# Substitutions in a nanobody designed against an archaeal MIP18 family-like protein

The target was the MIP18 family-like domain-containing protein from Candidatus Micrarchaeota.

Target sequence: MLTKKDVVDVLMGCKDPELDADIVNLGLIYGISIAEGKDVKVTLTMTSAMCPVTSLILADAQLRLEGLPGVGKVELDLVWDPMWNPDMMSDELKYRNT

Starting nanobody, numbered sequentially along the chain: QVQLQESGGGLVQAGGSLRLSCAVSGSISSSNFMDWYRQAPGKQRELVASLINGVFALYADSVKGRFTITRDNAKNTVYLQMNSLKPEDTAVYYCHALVFPRTETGSVEDYWGQGTQVTVSS

The predicted pose of the binder on its target:
């Protein structure tokens, strides 16, 4: 049966090419639910509504999740509330240049 | 070795408050989901609250507006403030950490506490 850990593991491979960081460390993942141990829904956001690479990131995340062994339906739910801000990034990412 | 230890459970009357603590021993990355789960007798374990990267909190609908998850980085401790408690909140509460690797070659690790009993009497 799929777990939240399995989902996060594959999403760590999904990067925002503009920011050179994965969407998990960027704080873009707002929720993960798994129904019947197989049907995955990920609630996520982007760094801005004007992000030019949004469709690429969503497609990459979709494909990675669809590659999970035994996965059923995969749904990505793009939301804008709350709005992302830089404080949502992991400390390691926020302070990598200091 | 990382260990999670819950405390702060006990018996409380309906309408009361408790604060649970989850002390993290050992060294973990700052990138994590720190979660509280609960399990009532005869029921499956359910997610109560999640603190993402120490900053952003999400809650189950059944506790929204009554429970608050917070983190004290200096004490390496996560809290669950439980207000307006109801008998249906009676359960064993578990702390859970999903800890993200900093490198591409690492993998996510998960850790569970032993649980703390919360009993809400009417």
């Amino acid at each position: 049966m799929l777990t939240k850990k399995d989902v996060v593991d594959v999403l760590m491979g999904c990067k925002d090419p503009e920011l050179d960081a994965d969407i998990v460390n960027l704080g873009l993942i707002y929720g993960i639910s798994i129904a019947e141990g197989k049907d995955v829904k990920v609630t996520l956001t982007m760094t801005s509504a004007m992000c030019p690479v949004t469709s690429l990131i969503l497609a990459d995340a979709q494909l990675r999740l669809e590659g999970l062994p035994g996965v059923g339906k995969v749904e990505l739910d793009l939301v804008w509330d709350p709005m992302w801000n830089p404080d949502m990034m992991s400390d390691e990412l926020k302070y990598r240049n200091t | 070795q990382v260990q999670l230890q819950e405390s702060g459970g006990g018996l409380v009357q309906a309408g009361g408050s408790l604060r649970l603590s989850c002390a993290v021993s050992g060294s973990i990355s700052s990138s994590n989901f720190m979660d509280w789960y609960r399990q009532a007798p005869g029921k499956q374990r359910e997610l109560v609250a999640s603190l993402i990267n120490g900053v952003f909190a999400l809650y189950a609908d059944s506790v929204k507006g009554r429970f608050t998850i917070t983190r004290d980085n200096a004490k390496n401790t996560v809290y669950l403030q439980m207000n307006s408690l109801k008998p249906e909140d009676t359960a064993v509460y578990y702390c859970h950490a999903l800890v993200f690797p900093r490198t591409e070659t690492g993998s996510v690790e998960d850790y569970w506490g032993q649980g703390t009993q919360v009993t809400v009497s009417s």

All structures and binding outcomes described here were predicted by computation, and none was measured.

Step 1. The predicted effect of F56H+P101T, in CDR2 and CDR3, was neutral, and the starting design remained the reference. Binder Phe56 had rested against target Tyr30 and Met88, whereas histidine lay against Tyr30 and Pro82. Binder Thr101 gave up the proline's contact with target Met12 and only grazed Glu92. Neither original side chain appeared indispensable.

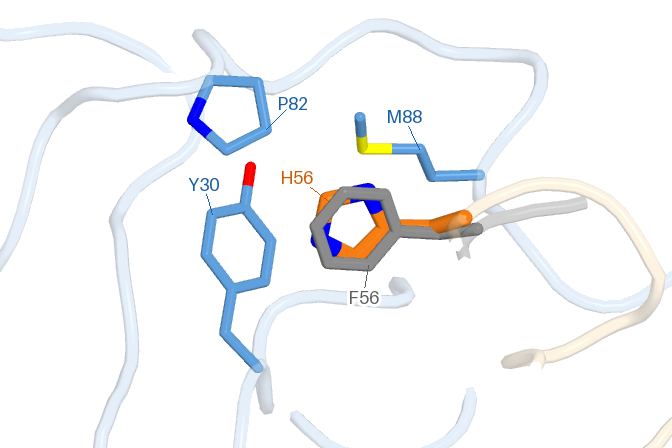
F56H with target Tyr30, Pro82 and Met88; in the close-ups the old side chain is gray, the new one orange and the target residues blue. Only one of the repeated predictions is pictured each time, with dashes for its possible hydrogen bonds; only those that persist from model to model count as bonds in the text.

Step 2. D110E, in CDR3, was about level with the reference by the score and was not retained. Glutamate preserved the negative charge while adding a methylene group, and it lay against target Lys5 as the aspartate had.

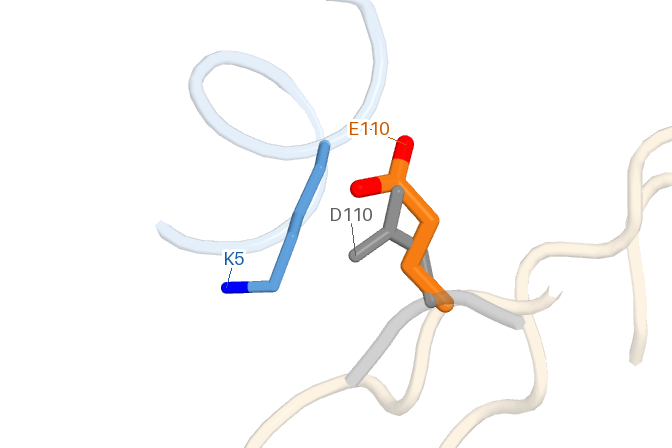
D110E beside target Lys5.

Step 3. F33R+D110Y, in CDR1 and CDR3, had a strongly negative predicted effect and was discarded. Binder Phe33 had contacted target Lys4 and Ile29, and binder Asp110 had contacted target Lys5, but the variant could not be placed reliably. Adding a positive charge and removing a negative one near these lysines may have been unfavorable, although the substitutions were not separated.

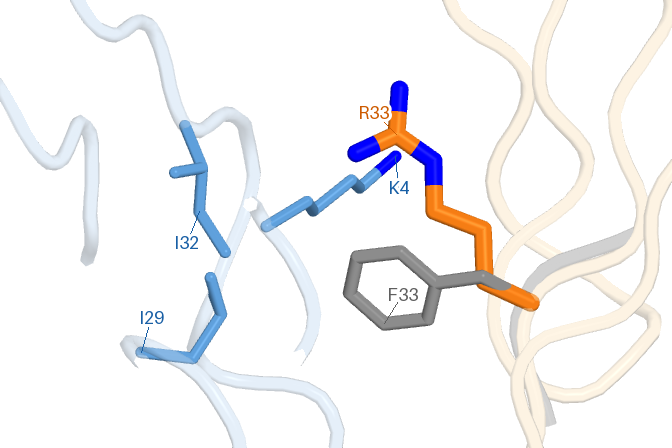
F33R laid onto the earlier design's pose, with target Lys4, Ile29 and Ile32.

Step 4. N32Y+L58D, in CDR1 and CDR2, was superior by the score and became the reference. Neither asparagine nor tyrosine at binder position 32 touched the target consistently, and Asp58 lost the leucine's contact with target Tyr30. Among other rearrangements, binder Ile52 moved from target Tyr30 to Gly31, and binder Phe100 reached target Ser90. The contacts offered no direct explanation for the gain.

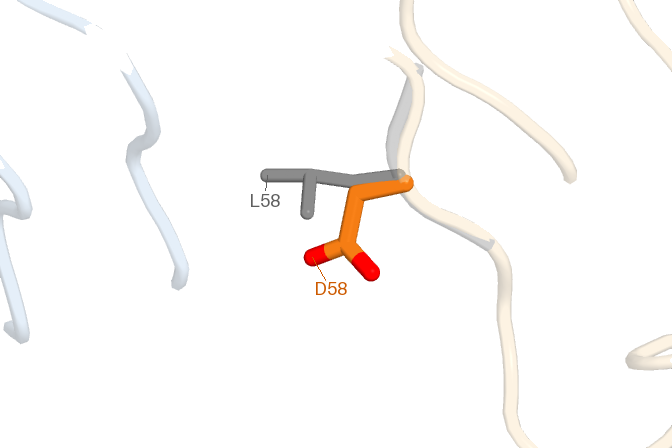
L58D, with the old binder laid onto the new pose and no target residue near enough to draw.

Step 5. For S30H+F56L+S107W, spread over all three CDRs, the predicted effect was negligible, and the reference stood. Binder His30, like the serine, only skimmed target Asp91, while binder Trp107 settled against target Asp9. Leucine at position 56 preserved the contacts with target Tyr30 and Pro82, suggesting that this patch did not require an aromatic partner.

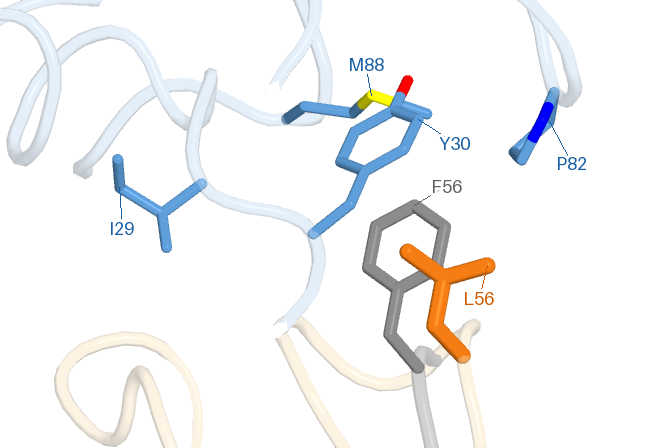
F56L among target Ile29, Tyr30, Pro82 and Met88.

Step 6. D110E, now made in the N32Y+L58D background, had a positive predicted effect and was carried forward. Binder Glu110 still lay against target Lys5, but binder Ser107 gained hydrogen bonds to Lys5 and Asp9 on the target helix. The longer side chain may have let CDR3 settle differently. Since the same substitution had been neutral in step 2, its value evidently depended on the surrounding sequence.

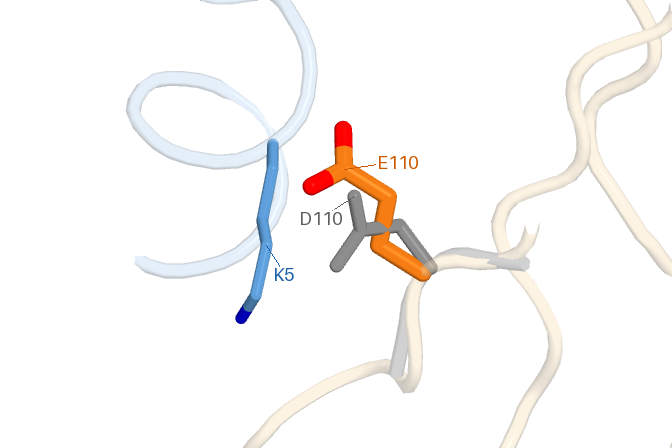
D110E and the neighboring target Lys5.

Step 7. S107K, in CDR3, left the score essentially unchanged and was not kept. The serine's hydrogen bonds to target Lys5 and Asp9 gave way to lysine packing against Asp9. A positive side chain near that carboxylate may have compensated for the lost bonds.

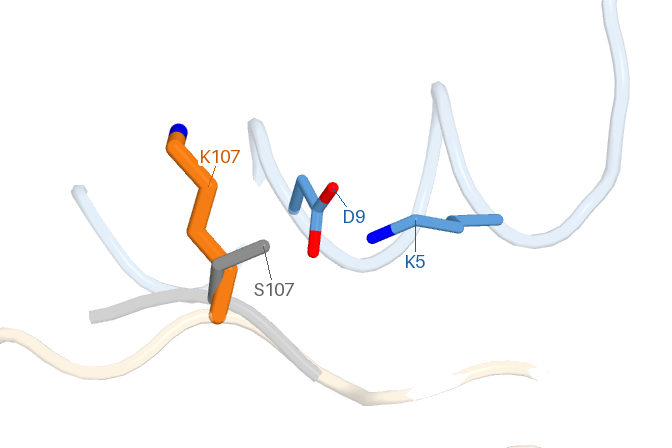
S107K with target Lys5 and Asp9.

Step 8. D35H, in CDR1, was far inferior by the score and was rejected. Histidine still touched target Lys4 but lacked the aspartate's salt bridge to it, and binder Asn53 lost its hydrogen bond to the backbone of target Met88. A largely uncharged ring was apparently a poor replacement for a carboxylate opposite this lysine.

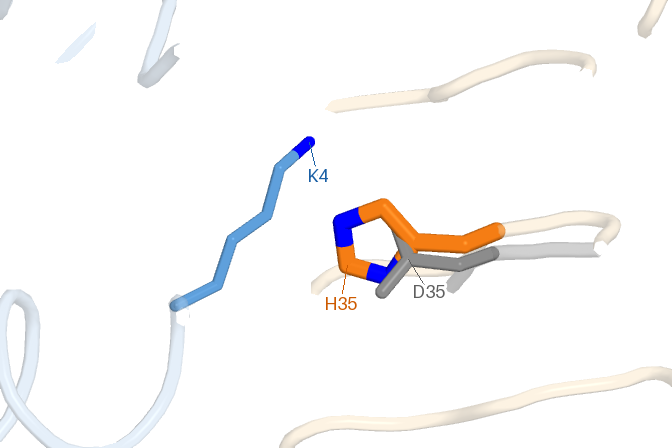
D35H beside target Lys4.

Step 9. The predicted effect of F33A, in CDR1, was positive, making this variant the reference. Binder Phe33 had by then been lying against target Val8 and Val24, whereas alanine only brushed Lys4. Binder Tyr32 gained contact with target Val8, and binder Ile52 moved from target Ile29 to Ile32. Removing the ring plausibly made room for the adjacent tyrosine on this hydrophobic surface.

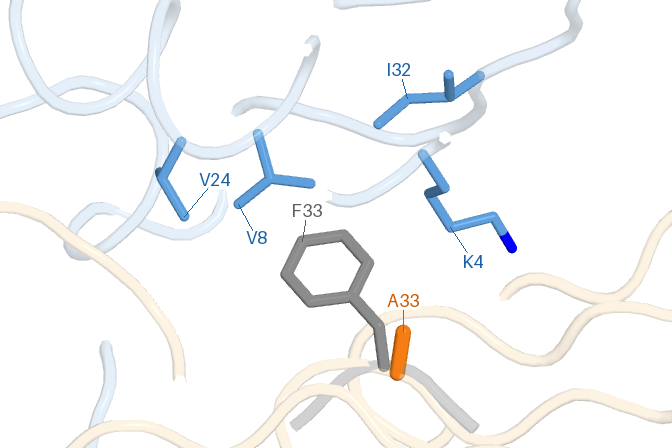
F33A with target Lys4, Val8, Val24 and Ile32.

Step 10. F100M, in CDR3, proved markedly inferior by the score and was dropped. Phenylalanine had spanned target Met12, Val24, Asn25 and Ser90, of which methionine retained only Met12 and Val24. Binder Ser107 also lost its hydrogen bond to target Asp9. Hydrophobicity alone seemed insufficient, perhaps because a flexible chain could not cover the same surface as a flat ring.

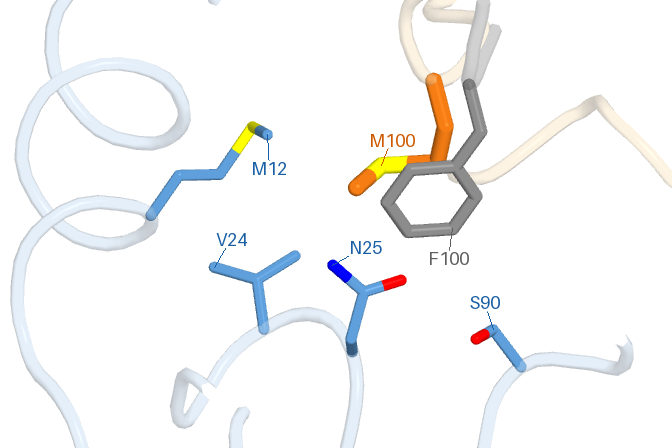
F100M among target Met12, Val24, Asn25 and Ser90.

Step 11. D35L, in CDR1, had a large negative predicted effect and was not adopted. Leucine, similar to aspartate in shape but uncharged, formed no salt bridge and scarcely reached target Lys4. The binder shifted, and its Asn53 again lost the bond to the backbone of target Met88. Together with step 8, this suggested that the charge pair anchored the pose.

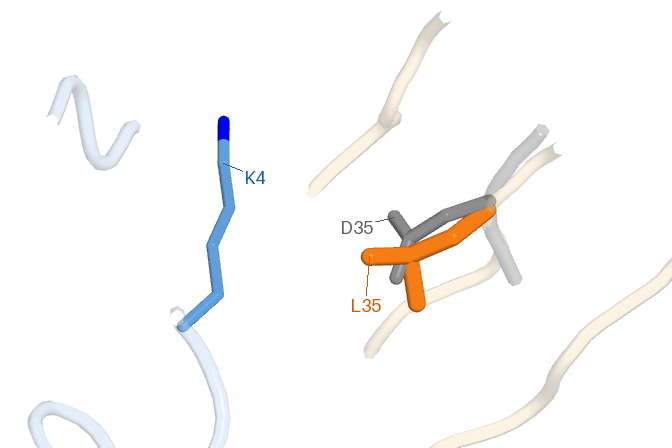
D35L and target Lys4.

Step 12. With F56Y+L98R, in CDR2 and CDR3, the design was far inferior by the score, and the reference was kept. No dependable pose emerged. Binder Phe56 had contacted target Tyr30 and Pro82, and binder Leu98 had nestled against target Lys4, Lys5 and Val8. Arginine beside those lysines was the likelier cause, given the earlier tolerance at position 56, but it was not tested alone.

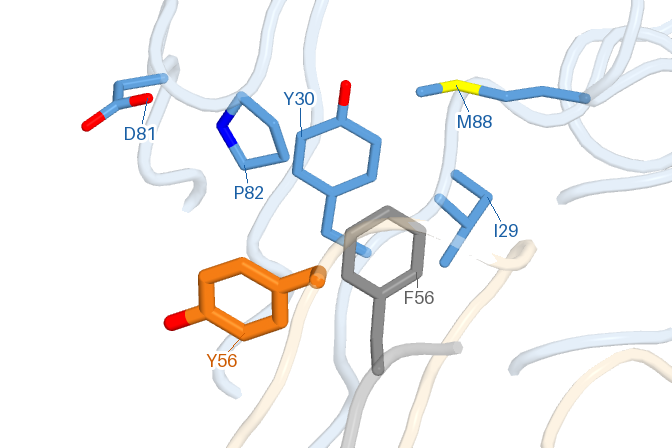
F56Y with target Ile29, Tyr30, Asp81, Pro82 and Met88.

Step 13. F56M+L98Y, at the same positions, was strongly negative in predicted effect and was set aside. Binder Met56 contacted target Tyr30 and Thr43, leaving Pro82, while binder Tyr98 kept target Lys4 and Lys5 but lost Val8. The pose moved, and the hydrogen bond from binder Asn53 switched from the backbone of target Met88 to that of Gly27. Tyrosine may have been too bulky for the leucine's site, though a contribution from methionine could not be excluded.

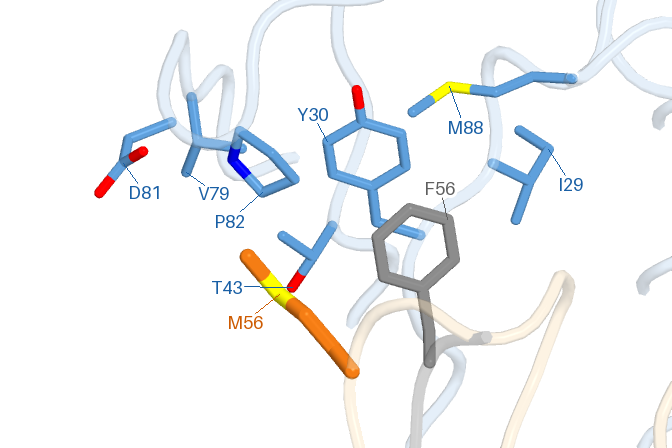
F56M with surrounding target residues, including Tyr30, Thr43, Pro82 and Met88.

Step 14. S50N+P101A+E110Y, in CDR2 and CDR3, was greatly inferior by the score and went no further. Binder Asn50 lost the serine's hydrogen bond to target Lys4, and Ala101 lost the proline's marginal contact with target Glu92. Binder Tyr110 still met target Lys5, but without a complementary charge, and binder Ser107 lost its bonds to target Lys5 and Asp9. Poorer polar pairing along this helix was a plausible cause, attributable to no single substitution.

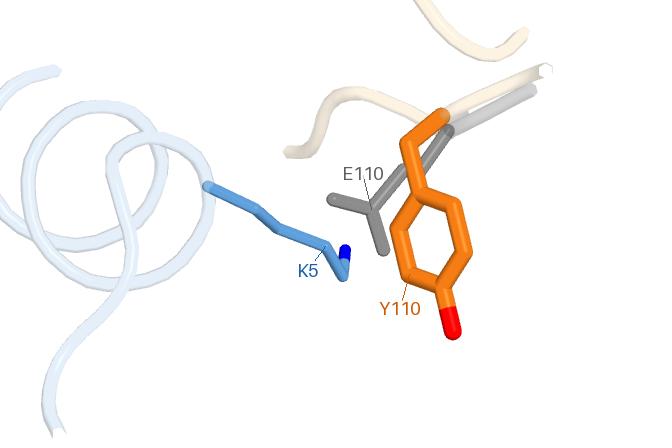
E110Y beside target Lys5.

Step 15. Y32V, in CDR1, had a negative predicted effect, so tyrosine stayed. Valine touched target Val8 and Val24 just as tyrosine had, but binder Ser107 lost its hydrogen bonds to target Lys5 and Asp9. The smaller side chain may have filled the site less fully, although its own contacts did not explain the decline.

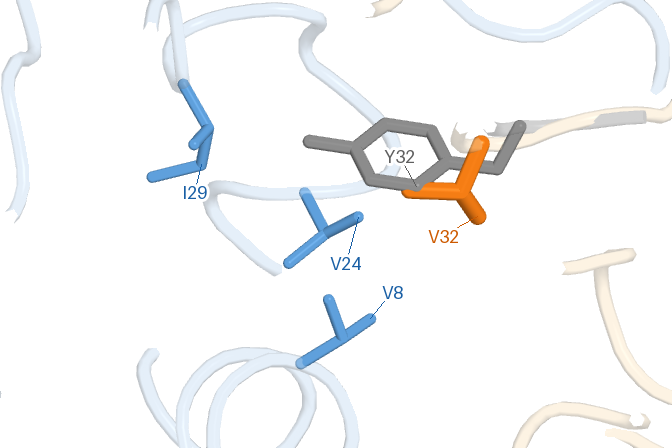
Y32V with target Val8, Val24 and Ile29.

Step 16. G106V, in CDR3, made no appreciable difference to the score and was not retained. Glycine and valine both lay at the very edge of contact with target Asp9 and Met12, so the added bulk seemed to be accommodated without contributing useful packing.

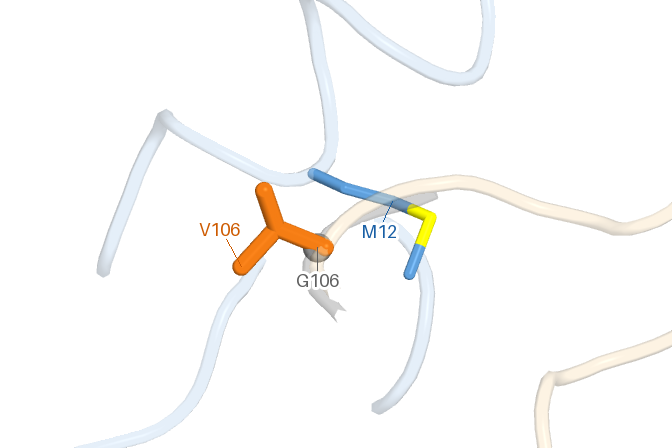
G106V near target Met12.

Step 17. V55R+T103S+S107K, in CDR2 and CDR3, was superior by the score and replaced the reference. Binder Val55 had made no lasting contact, whereas arginine hydrogen-bonded to the backbone of target Asp87 and lay against Met88. Binder position 103 still had no stable partner, and Lys107 again traded the serine's hydrogen bonds for packing against target Asp9. Because S107K had been neutral in step 7, Arg55 was the most plausible contributor, but no variant isolated it.

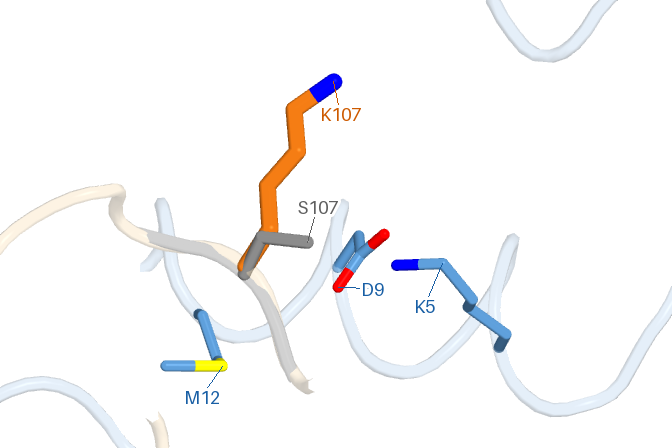
S107K with target Lys5, Asp9 and Met12.

Step 18. The predicted effect of S29N+R55M, in CDR1 and CDR2, was neutral, and the reference was unchanged. Binder Asn29 lost the serine's hydrogen bond to target Asp91. Binder Met55 lost the bond to target Asp87 but stayed against Met88. Any benefit from position 55 may therefore have come more from a long side chain reaching target Met88 than from charge or hydrogen bonding.

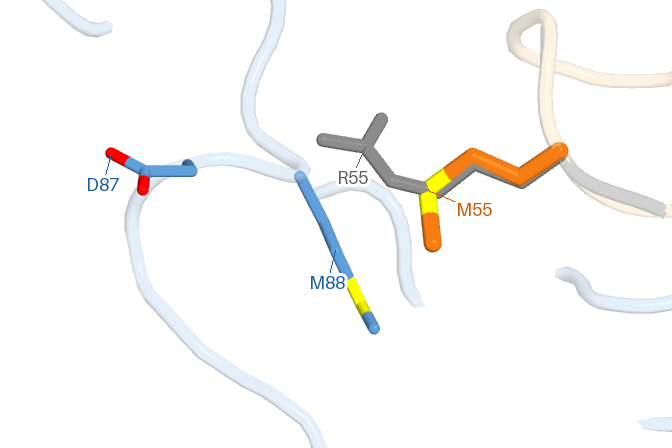
R55M beside target Asp87 and Met88.

Step 19. F100Y, in CDR3, was comparable to the reference by the score and was not adopted. Tyrosine lost the phenylalanine's contact with target Val24 but kept Asn25 and Ser90, which methionine had relinquished in step 10. This supported the inference that the site favored an aromatic ring able to reach those residues.

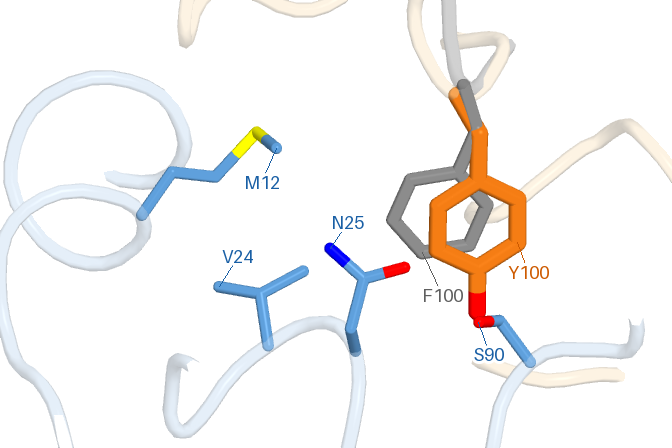
F100Y among target Met12, Val24, Asn25 and Ser90.

The best design overall was that of step 17, which carried N32Y+F33A+V55R+L58D+T103S+S107K+D110E. It was far superior to the starting nanobody by the score, and its interface was predicted with confidence.

Final sequence: QVQLQESGGGLVQAGGSLRLSCAVSGSISSSYAMDWYRQAPGKQRELVASLINGRFADYADSVKGRFTITRDNAKNTVYLQMNSLKPEDTAVYYCHALVFPRSETGKVEEYWGQGTQVTVSS

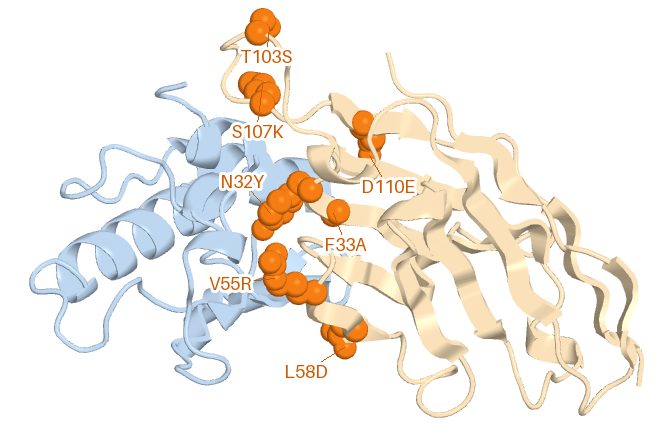
The final complex, with the target pale blue, the binder pale orange and the side chains that differ from the start shown as orange spheres.

The predictions favored, above all, a binder that complemented the target helix bearing Lys4, Lys5, Val8 and Asp9. Target Lys4 was best met by a salt bridge from binder Asp35, accompanied by a hydrogen bond from Ser50, and target Lys5 by an acidic residue at binder position 110, preferably glutamate in the later background. Binder Leu98 supplied aliphatic packing against this helix, and the backbone of binder Val108 hydrogen-bonded to it.

Elsewhere, the predictions favored an aromatic ring at binder position 100, against target Asn25 and Ser90, and tyrosine at position 32, over target Val8 and Val24, with a small neighbor at position 33. In the binder's CDR2, Ile52 lay along the target strand at Gly31 and Ile32, Asn53 bonded to the backbone of target Met88, and a long side chain at position 55 reached that same methionine. Binder positions 56, 106 and 107 accepted varied side chains. The changes to avoid, according to the predictions, were removing the charge at position 35, replacing the rings at positions 32 and 100 with aliphatic chains and, on the less certain evidence of combined substitutions, placing arginine or a bulky tyrosine beside target Lys4 and Lys5.